Antibody variants against a Coprothermobacter Asp23/Gls24 family protein

The target was an Asp23/Gls24 family envelope stress response protein from Coprothermobacter.

Target sequence: MKIRIKAKAIAQYLSKVIKSCYGITSVPKSSLKDYASGLVGLYAYDEGVLVRIKDNVVYATVHVVVDPLSPIAAIVKNLRESLDYAFKKLLIKDYEVDVKIHVAKERA

Starting antibody Fv, heavy chain (HC) and light chain (LC), each numbered sequentially: VH: QVQLQQSGPGLVKPSGTLSLTCAVSGASVNSVYWWSWVRQSPGRGLEWIGGIFLLEVINYSPSLKSRVTMSVDQPKNQFSLHLTSVTAADTAVYYCARDSFGIDYWGQGTLVTVSS VL: DIQLTQSPSSLSVSVGDRVTITCRASQAIGTELAWYQQKPGKAPKLLLYAASTLESGVPSRFSGSGSGTDFTLTISSLQPEDFATYYCQHDGDLNFFGGGTKVEIK

Here is the predicted structure of the unmutated complex.
């Protein structure tokens, strides 16, 4: 099945998904914007999410901030399950997700 | 076959609120598309107003963001536009639209005139 | 903000002519460009998206090319039903339309 959704729409949707996941305190600000700026049309960011589409496969990199005293392994498992469900809602079958965990120190 | 049917008043008083509704048939508003509004006037040409994606993500034109809201009525399979504090500059033909890679379905258009 | 400049603003042509319309973006937009046809009193109709991909049901005499800042719509042999106004659109995060090109009977 050929992907018919723009990378930016995917990034915006996944950003809302990760922000609503249990145990996620925030997402890192705008550093991904600078990384994505060189790839027009096929490479997109939104708060905490970087998306590219290559050969009909969606590659998403997701950055989240968690509290160091939280059950991080369970949070990551639930996050990955939520992302799998999000791709199902997007009707995207071929995807890879890279999750980058940042531990809050002064916000706990 | 997807069809977009617009409804709403064609005359609005200055400082009032422009309100339009788009009824969708042949597709669900809860599908992987942007459900959008575009307007057209002799002075401004075609102008994108905003769109809603998967009932959740909303983007508005920066120039209209302070005055515009959009919503979806999923049970009725409809989406709506509200533009507040209108002036004569808002007189235009308004179109609802389905967008993915370009707008493949348009509503019939509604001329909205802002006049006392 | 991205500005799209179409040229020419109007053309007078005959049936059978090859028609070329250009759209220039104020900054690079990759291939995030669509083309529309509009006849008086009607909504625009999508012709091409992604700069060169023909929308389903659109005749093969329509073609598009370009990437970056310079884009072209070509009608290889104009038909009577092709007299209309043509618009380009950048369909990125935000959407911007060109000013239009009116194609008229000579």
């Amino acid at each position: 099945m050929k992907i018919r959704i723009k990378a930016k729409a995917i990034a915006q949707y996944l950003s809302k998904v990760i922000k609503s996941c249990y145990g996620i305190t925030s997402v890192p600000k705008s550093s991904l914007k600078d990384y994505a700026s060189g790839l027009v049309g096929l490479y997109a960011y939104d708060e905490g999410v970087l998306v590219r589409i290559k050969d009909n496969v969606v590659y998403a990199t997701v950055h989240v901030v968690v509290d160091p005293l939280s059950p991080i392994a369970a949070i990551v498992k639930n996050l990955r399950e939520s992302l799998d469900y999000a791709f199902k809602k997007l009707l995207i079958k071929d995807y890879e997700v890279d999750v980058k965990i940042h531990v809050a120190k002064e916000r706990a | 076959q997807v069809q977009l049917q617009q409804s709403g008043p064609g005359l609005v008083k200055p400082s009032g609120t422009l309100s339009l509704t788009c009824a969708v048939s042949g597709a669900s508003v809860n599908s992987v598309y942007w459900w959008s509004w575009v307007r057209q006037s002799p002075g401004r040409g075609l102008e994108w107003i905003g769109g809603i994606f998967l009932l959740e993500v909303i983007n508005y034109s920066p120039s209209l963001k302070s005055r515009v809201t959009m919503s979806v009525d999923q049970p009725k399979n409809q989406f709506s536009l509200h533009l507040t504090s209108v002036t004569a500059a808002d007189t235009a033909v308004y179109y609802c639209a389905r967008d993915s890679f370009g707008i493949d379905y348009w509503g019939q258009g509604t001329l909205v005139t802002v006049s006392s | 903000d991205i500005q799209l400049t179409q040229s020419p603003s109007s053309l007078s042509v005959s049936v059978g002519d090859r028609v070329t319309i250009t759209c220039r973006a104020s900054q690079a937009i990759g291939t995030e460009l669509a083309w529309y046809q509009q006849k008086p009193g009607k909504a625009p109709k999508l012709l091409l998206y992604a700069a060169s991909t023909l929308e389903s049901g659109v005749p093969s005499r329509f073609s598009g090319s370009g990437s970056g800042t310079d884009f072209t719509l070509t009608i290889s042999s104009l038909q009577p039903e092709d007299f209309a106004t043509y618009y380009c659109q950048h369909d990125g995060d935000l959407n911007f339309f060109g000013g239009g090109t009116k194609v008229e009977i000579k």

All structures and binding effects described here were computed, and none has been tested by experiment.

The first variant combined HC E56Y with LC D91E. HC E56 had a backbone hydrogen bond to target K16, while LC D91 lay against target K6, forming a salt bridge and a backbone hydrogen bond. With both substitutions in place, predicted binding fell, so the starting design remained the baseline. The tyrosine contacted target Y13, K16 and V17 and hydrogen-bonded to the K16 backbone. The longer glutamate kept both polar links to K6 but fitted less snugly. That looser fit, or the loss of a negative charge near K16, may have outweighed the added contacts.

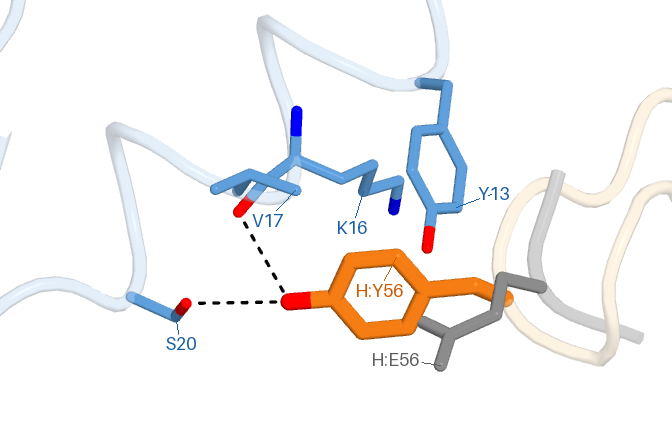
HC E56Y is shown with target Y13, K16, V17 and S20, with the old side chain in gray, the new one in orange and target residues in blue. Only one of the repeated predictions is pictured each time, with dashes for its possible hydrogen bonds; the text goes by what most predictions agree on, which may be fewer bonds.

Next came HC F53T/S100Q. HC F53, in CDR-H2, sat against target I5, A9, Y13 and L90, whereas HC S100, in CDR-H3, only grazed target R4 and K6. Set against the baseline, this variant was predicted to be far inferior. It could not be placed reliably on the target, so its contacts were unknown. Threonine was probably too small and polar to cover the hydrophobic patch beneath the phenylalanine, although the glutamine may have contributed.

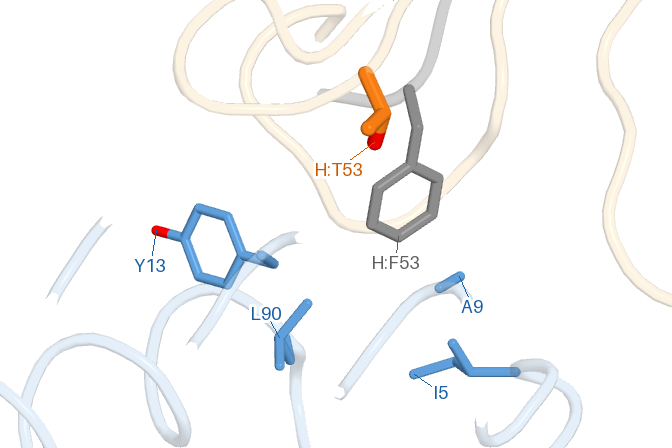
HC F53T is shown with target I5, A9, Y13 and L90.

HC V57L/S100L/F101L introduced three leucines. HC V57 had contacted target Q12 and Y13, HC F101 had rested along target R4, I5 and K6, and HC S100 had made little contact. Given these substitutions, modeled binding dropped sharply, and again no dependable complex emerged. Leucine has a different shape from each residue it replaced, but the loss could not be traced to any one position.

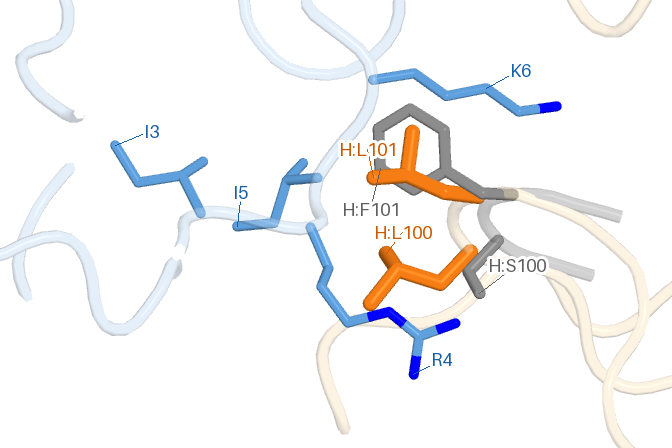
HC F101L and HC S100L are shown with target I3, R4, I5 and K6.

HC V32P changed a CDR-H1 valine that touched target I5 and L90. Applied to the baseline, it yielded a binder predicted to be tighter, and it was carried forward. Proline kept both contacts and added target L91. Nearby, HC N30 gained a hydrogen bond to target K89, HC L54 reached the same lysine, and HC E56 met target Y13. Proline is nonpolar and restricts the backbone, so it may have held the loop in a shape suited to this hydrophobic surface.

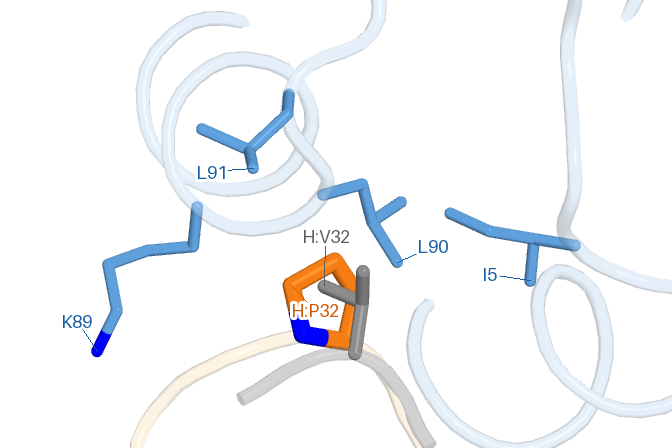
HC V32P is shown with target I5, K89, L90 and L91.

The next variant paired HC F101G with LC E32D. The phenylalanine covered target R4, I5 and K6, while the CDR-L1 glutamate had no consistent contact. For this variant, predicted binding improved, and it became the baseline. LC D32 formed a salt bridge with target K6, and HC G101 only brushed R4 and K6. HC S100 now hydrogen-bonded to R4 through the backbone instead, and backbone bonds from HC E56 to target K16 and LC D91 to K6 disappeared. Removing the ring may have made room for the shorter acid to meet the lysine, though neither substitution was tried alone.

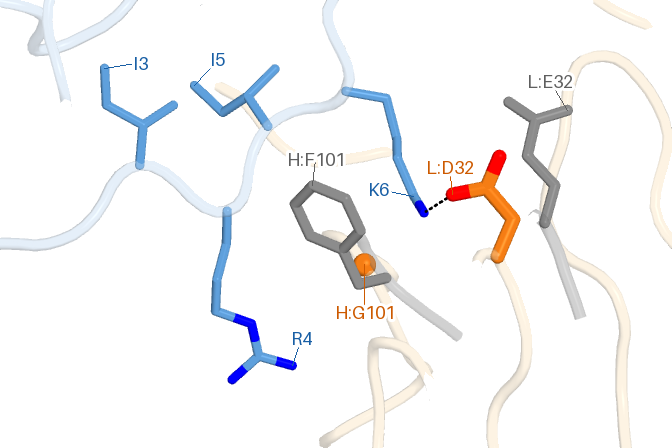
HC F101G and LC E32D are shown with target I3, R4, I5 and K6.

HC L54P replaced a leucine touching target Y13, K89 and L90. For this substitution, computed binding was steady, and the baseline was kept. Proline retained only Y13, but neighboring HC L55 settled against target Y13 and K16 and made a backbone hydrogen bond to K16. HC N30 lost its bond to K89, and HC E56 and V57 left Y13. The loop appeared to have exchanged one set of contacts for another of similar value.

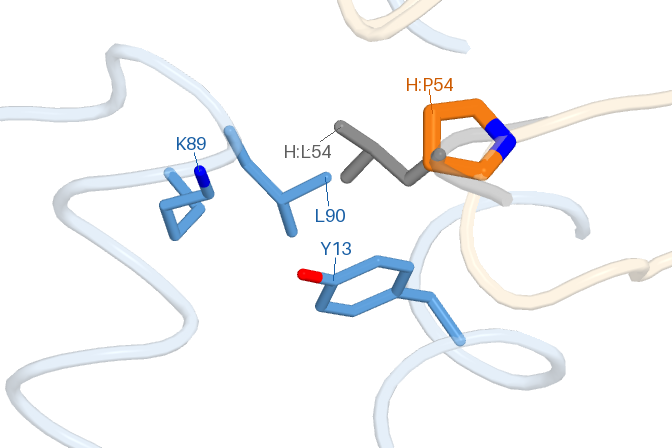
HC L54P is shown with target Y13, K89 and L90.

HC L54P was then joined by HC S100Y and LC D93P. Besides the leucine's contacts, the baseline had a backbone hydrogen bond from HC S100 to target R4, and LC D93 lay against target K8. With all three in place, predicted binding stayed level. CDR-H2 rearranged as before, the tyrosine kept the backbone bond while contacting target R4 and I5, and LC P93 still touched K8. The extra contact brought no clear net benefit.

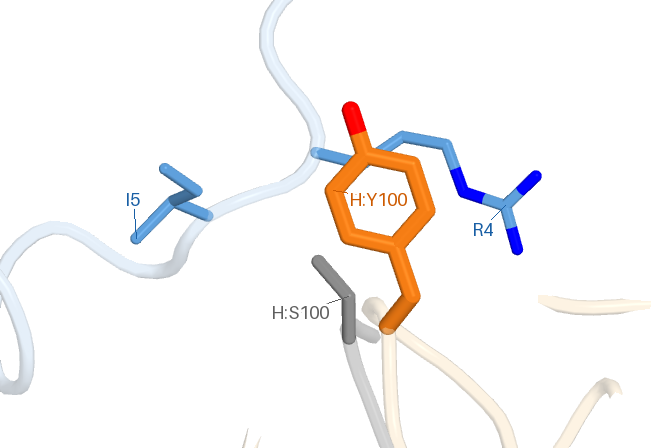
HC S100Y is shown with target R4 and I5.

HC S100Y was also tried alone, replacing the serine whose backbone bonded to target R4. Compared with the baseline, its predicted binding was indistinguishable. The bond survived, and the ring again lay against target R4 and I5. A backbone bond does not require a particular side chain, which may explain why the position could accept such a large one.

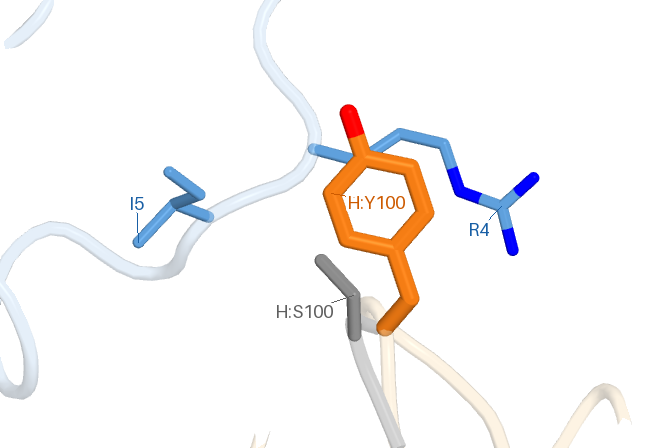
HC S100Y is shown on its own with target R4 and I5.

Another variant combined HC S100Y with LC G92D/D93P. In CDR-L3, LC G92 had no regular partner and LC D93 touched target K8, while HC S100 had its bond to target R4. Given these substitutions, modeled binding stayed level. The tyrosine contacted R4, the proline kept K8, and LC D92 only skimmed target K6 and K8. Moving the negative charge along by one position may have left the attraction to these lysines much the same.

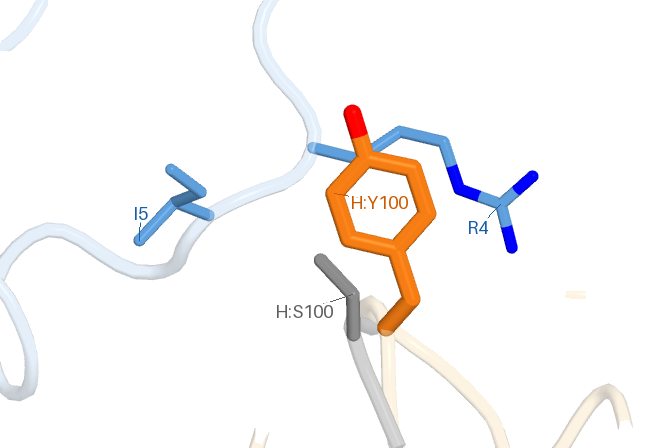
HC S100Y, from the variant with LC G92D/D93P, is shown with target R4 and I5.

HC L54K was paired with LC Y49F. The leucine contacted target Y13, K89 and L90, and the framework tyrosine contacted target R4. Together, the substitutions yielded a binder predicted to be far looser. Both new residues kept those neighbors, and HC K54 even hydrogen-bonded to the K89 backbone, but the HC N30 bond to K89 and the HC E56 contact with Y13 were lost. A positive charge on a hydrophobic patch beside a target lysine was a plausible cause, though losing the tyrosine hydroxyl could also have mattered.

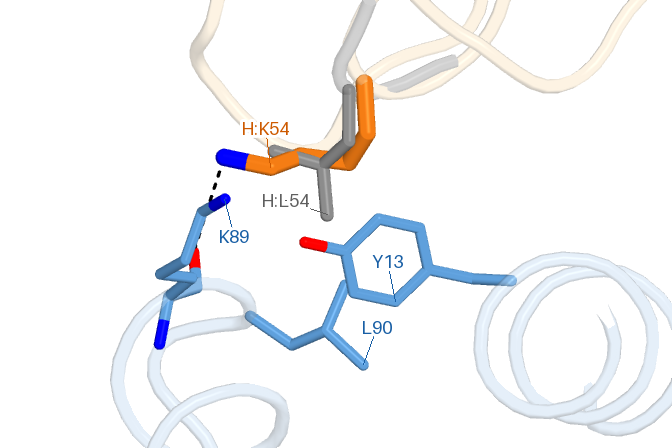
HC L54K is shown with target Y13, K89 and L90.

LC D32G replaced the aspartate that formed a salt bridge with target K6. For this variant, binding was predicted to deteriorate. Glycine made no lasting contact, and no other contacts changed. This suggested that the salt bridge was useful, although glycine could also have loosened the loop.

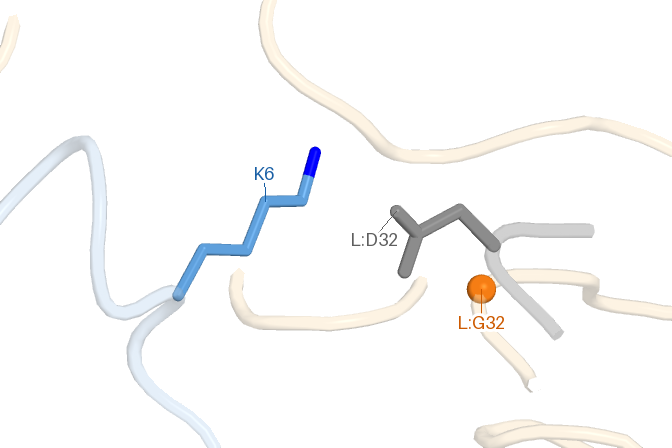
LC D32G is shown with target K6.

HC N30E/F53Y altered the asparagine bonded to target K89 and the phenylalanine against target I5, A9, Y13 and L90. For this pair, predicted binding was much lower, and the position of the antibody on the target was uncertain. A tyrosine hydroxyl may have fitted poorly in the hydrophobic patch, but the glutamate could not be ruled out. Both replacements of HC F53 had now accompanied large predicted losses, each alongside another substitution.

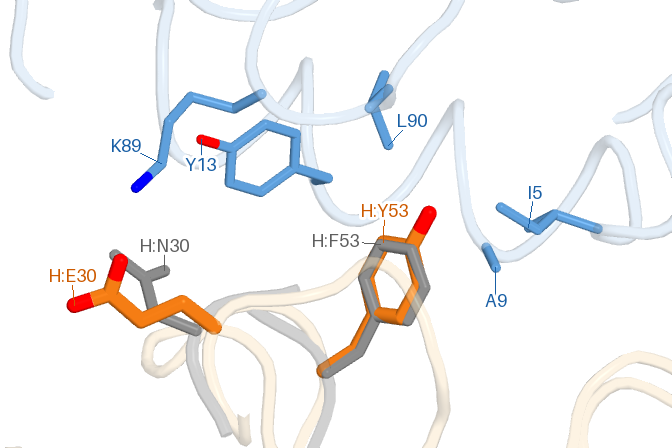
HC F53Y and HC N30E are shown with target I5, A9, Y13, K89 and L90.

HC S100Y was next combined with LC T31D/D93P. LC T31 had no stable contact, while HC S100 and LC D93 met target R4 and K8, respectively. With these in place, computed binding stayed level. The tyrosine and proline kept those partners, and LC D91 traded its salt bridge with target K6 for a backbone hydrogen bond. LC D31 found no partner, suggesting that an added acid did little without a basic residue within reach.

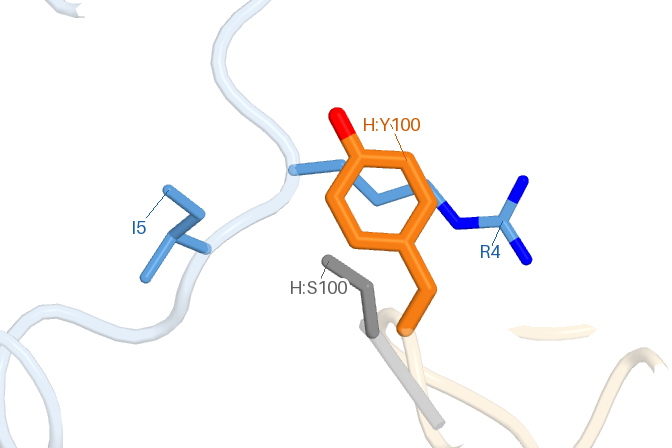
HC S100Y, from the variant with LC T31D/D93P, is shown with target R4 and I5.

HC P32V/S100N restored valine where proline touched target I5, L90 and L91, and replaced the serine bonded to target R4. Against the baseline, predicted binding was inferior. Both new residues preserved those contacts, though HC L54 lost target K89. The result fitted the idea that proline helped through loop shape, but the asparagine's share was unknown.

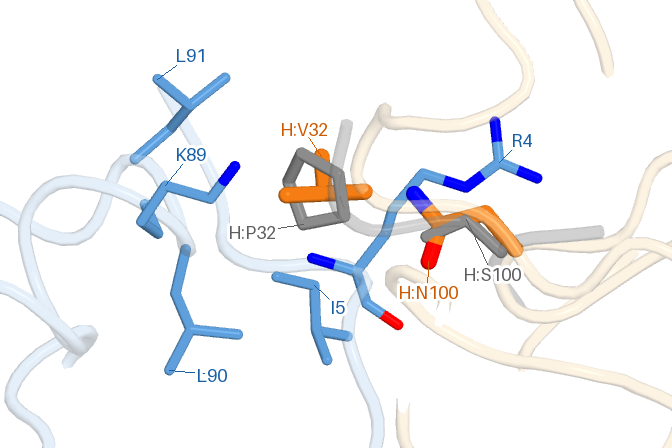
HC P32V and HC S100N are shown with target R4, I5, K89, L90 and L91.

LC D32T put threonine in place of the aspartate paired with target K6. Given this substitution, modeled binding dropped. Threonine made no consistent contact, and a new backbone hydrogen bond from LC G92 to K6 did not make up the loss. Since glycine and threonine had both fallen short, the negative charge probably mattered.

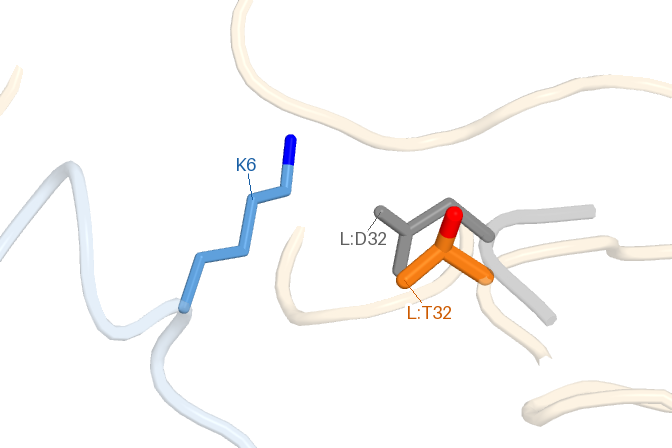
LC D32T is shown with target K6.

HC L54P/S100Y was then combined with LC G92D. The leucine touched target Y13, K89 and L90, the serine bonded to target R4, and the glycine had no regular partner. This combination yielded a binder predicted to be tighter, and it became the baseline. HC P54 kept Y13, HC L55 again engaged Y13 and K16, HC Y100 lay against R4 and I5, and LC D92 lightly touched target K6 and K8. The HC N30 bond to K89 and the contacts of HC F53 with target A9 and HC E56 with Y13 were lost. Each substitution had appeared in variants with unchanged predicted binding, so the contacts did not readily explain the gain. Small effects may have added up, perhaps helped by having acids at both LC 92 and 93 near the lysines.

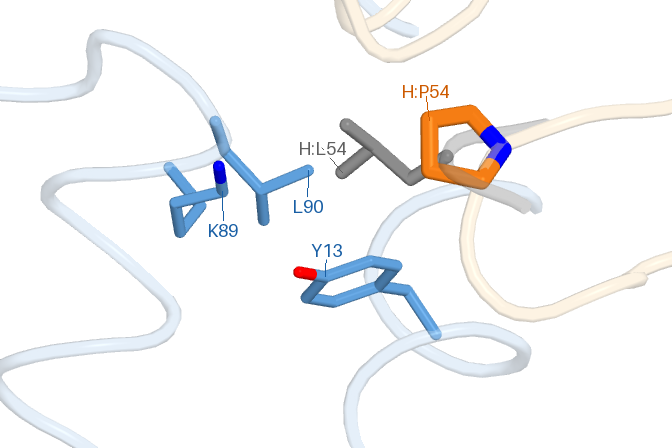
HC L54P is shown with target Y13, K89 and L90.

That variant was the best overall, carrying HC V32P/L54P/S100Y/F101G and LC E32D/G92D. It had a confidently modeled interface and was predicted to bind far better than the starting design.

Final sequence: VH: QVQLQQSGPGLVKPSGTLSLTCAVSGASVNSPYWWSWVRQSPGRGLEWIGGIFPLEVINYSPSLKSRVTMSVDQPKNQFSLHLTSVTAADTAVYYCARDYGGIDYWGQGTLVTVSS VL: DIQLTQSPSSLSVSVGDRVTITCRASQAIGTDLAWYQQKPGKAPKLLLYAASTLESGVPSRFSGSGSGTDFTLTISSLQPEDFATYYCQHDDDLNFFGGGTKVEIK

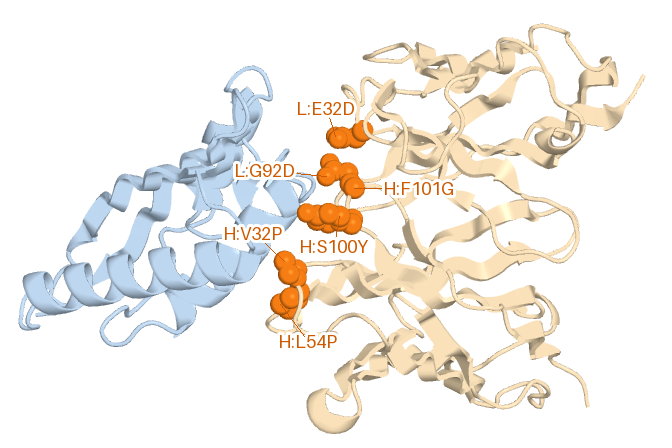
The final complex is shown with the target in pale blue, the antibody in pale orange and side chains that differ from the start as orange spheres.

For this target, the predictions favored nonpolar cover over I5, Y13, L90 and L91, supplied by proline at HC 32 and phenylalanine at HC 53, with HC W34 against target A9. Along the helix bearing target Q12, Y13 and K16, the best design used proline at HC 54, nonpolar HC L55 and V57, backbone hydrogen bonds to K16, and a hydrogen bond from HC N59 to Q12. The basic stretch of target R4, K6 and K8 favored well-placed acids, most clearly aspartate at LC 32 facing K6. LC E55 paired with R4, and aspartates at LC 91 to 93 lay near the two lysines. Tyrosine at HC 100 and glycine at HC 101 suited this region, though their predicted gains came only in combinations.

The predictions argued against removing the charge at LC 32 and, less directly because other substitutions came with them, against replacing HC F53, putting lysine at HC 54 or introducing leucines together at HC 57, 100 and 101. Extra contacts alone were a poor guide to predicted binding, which seemed to depend more on matching charge, nonpolar surface and loop shape to the target.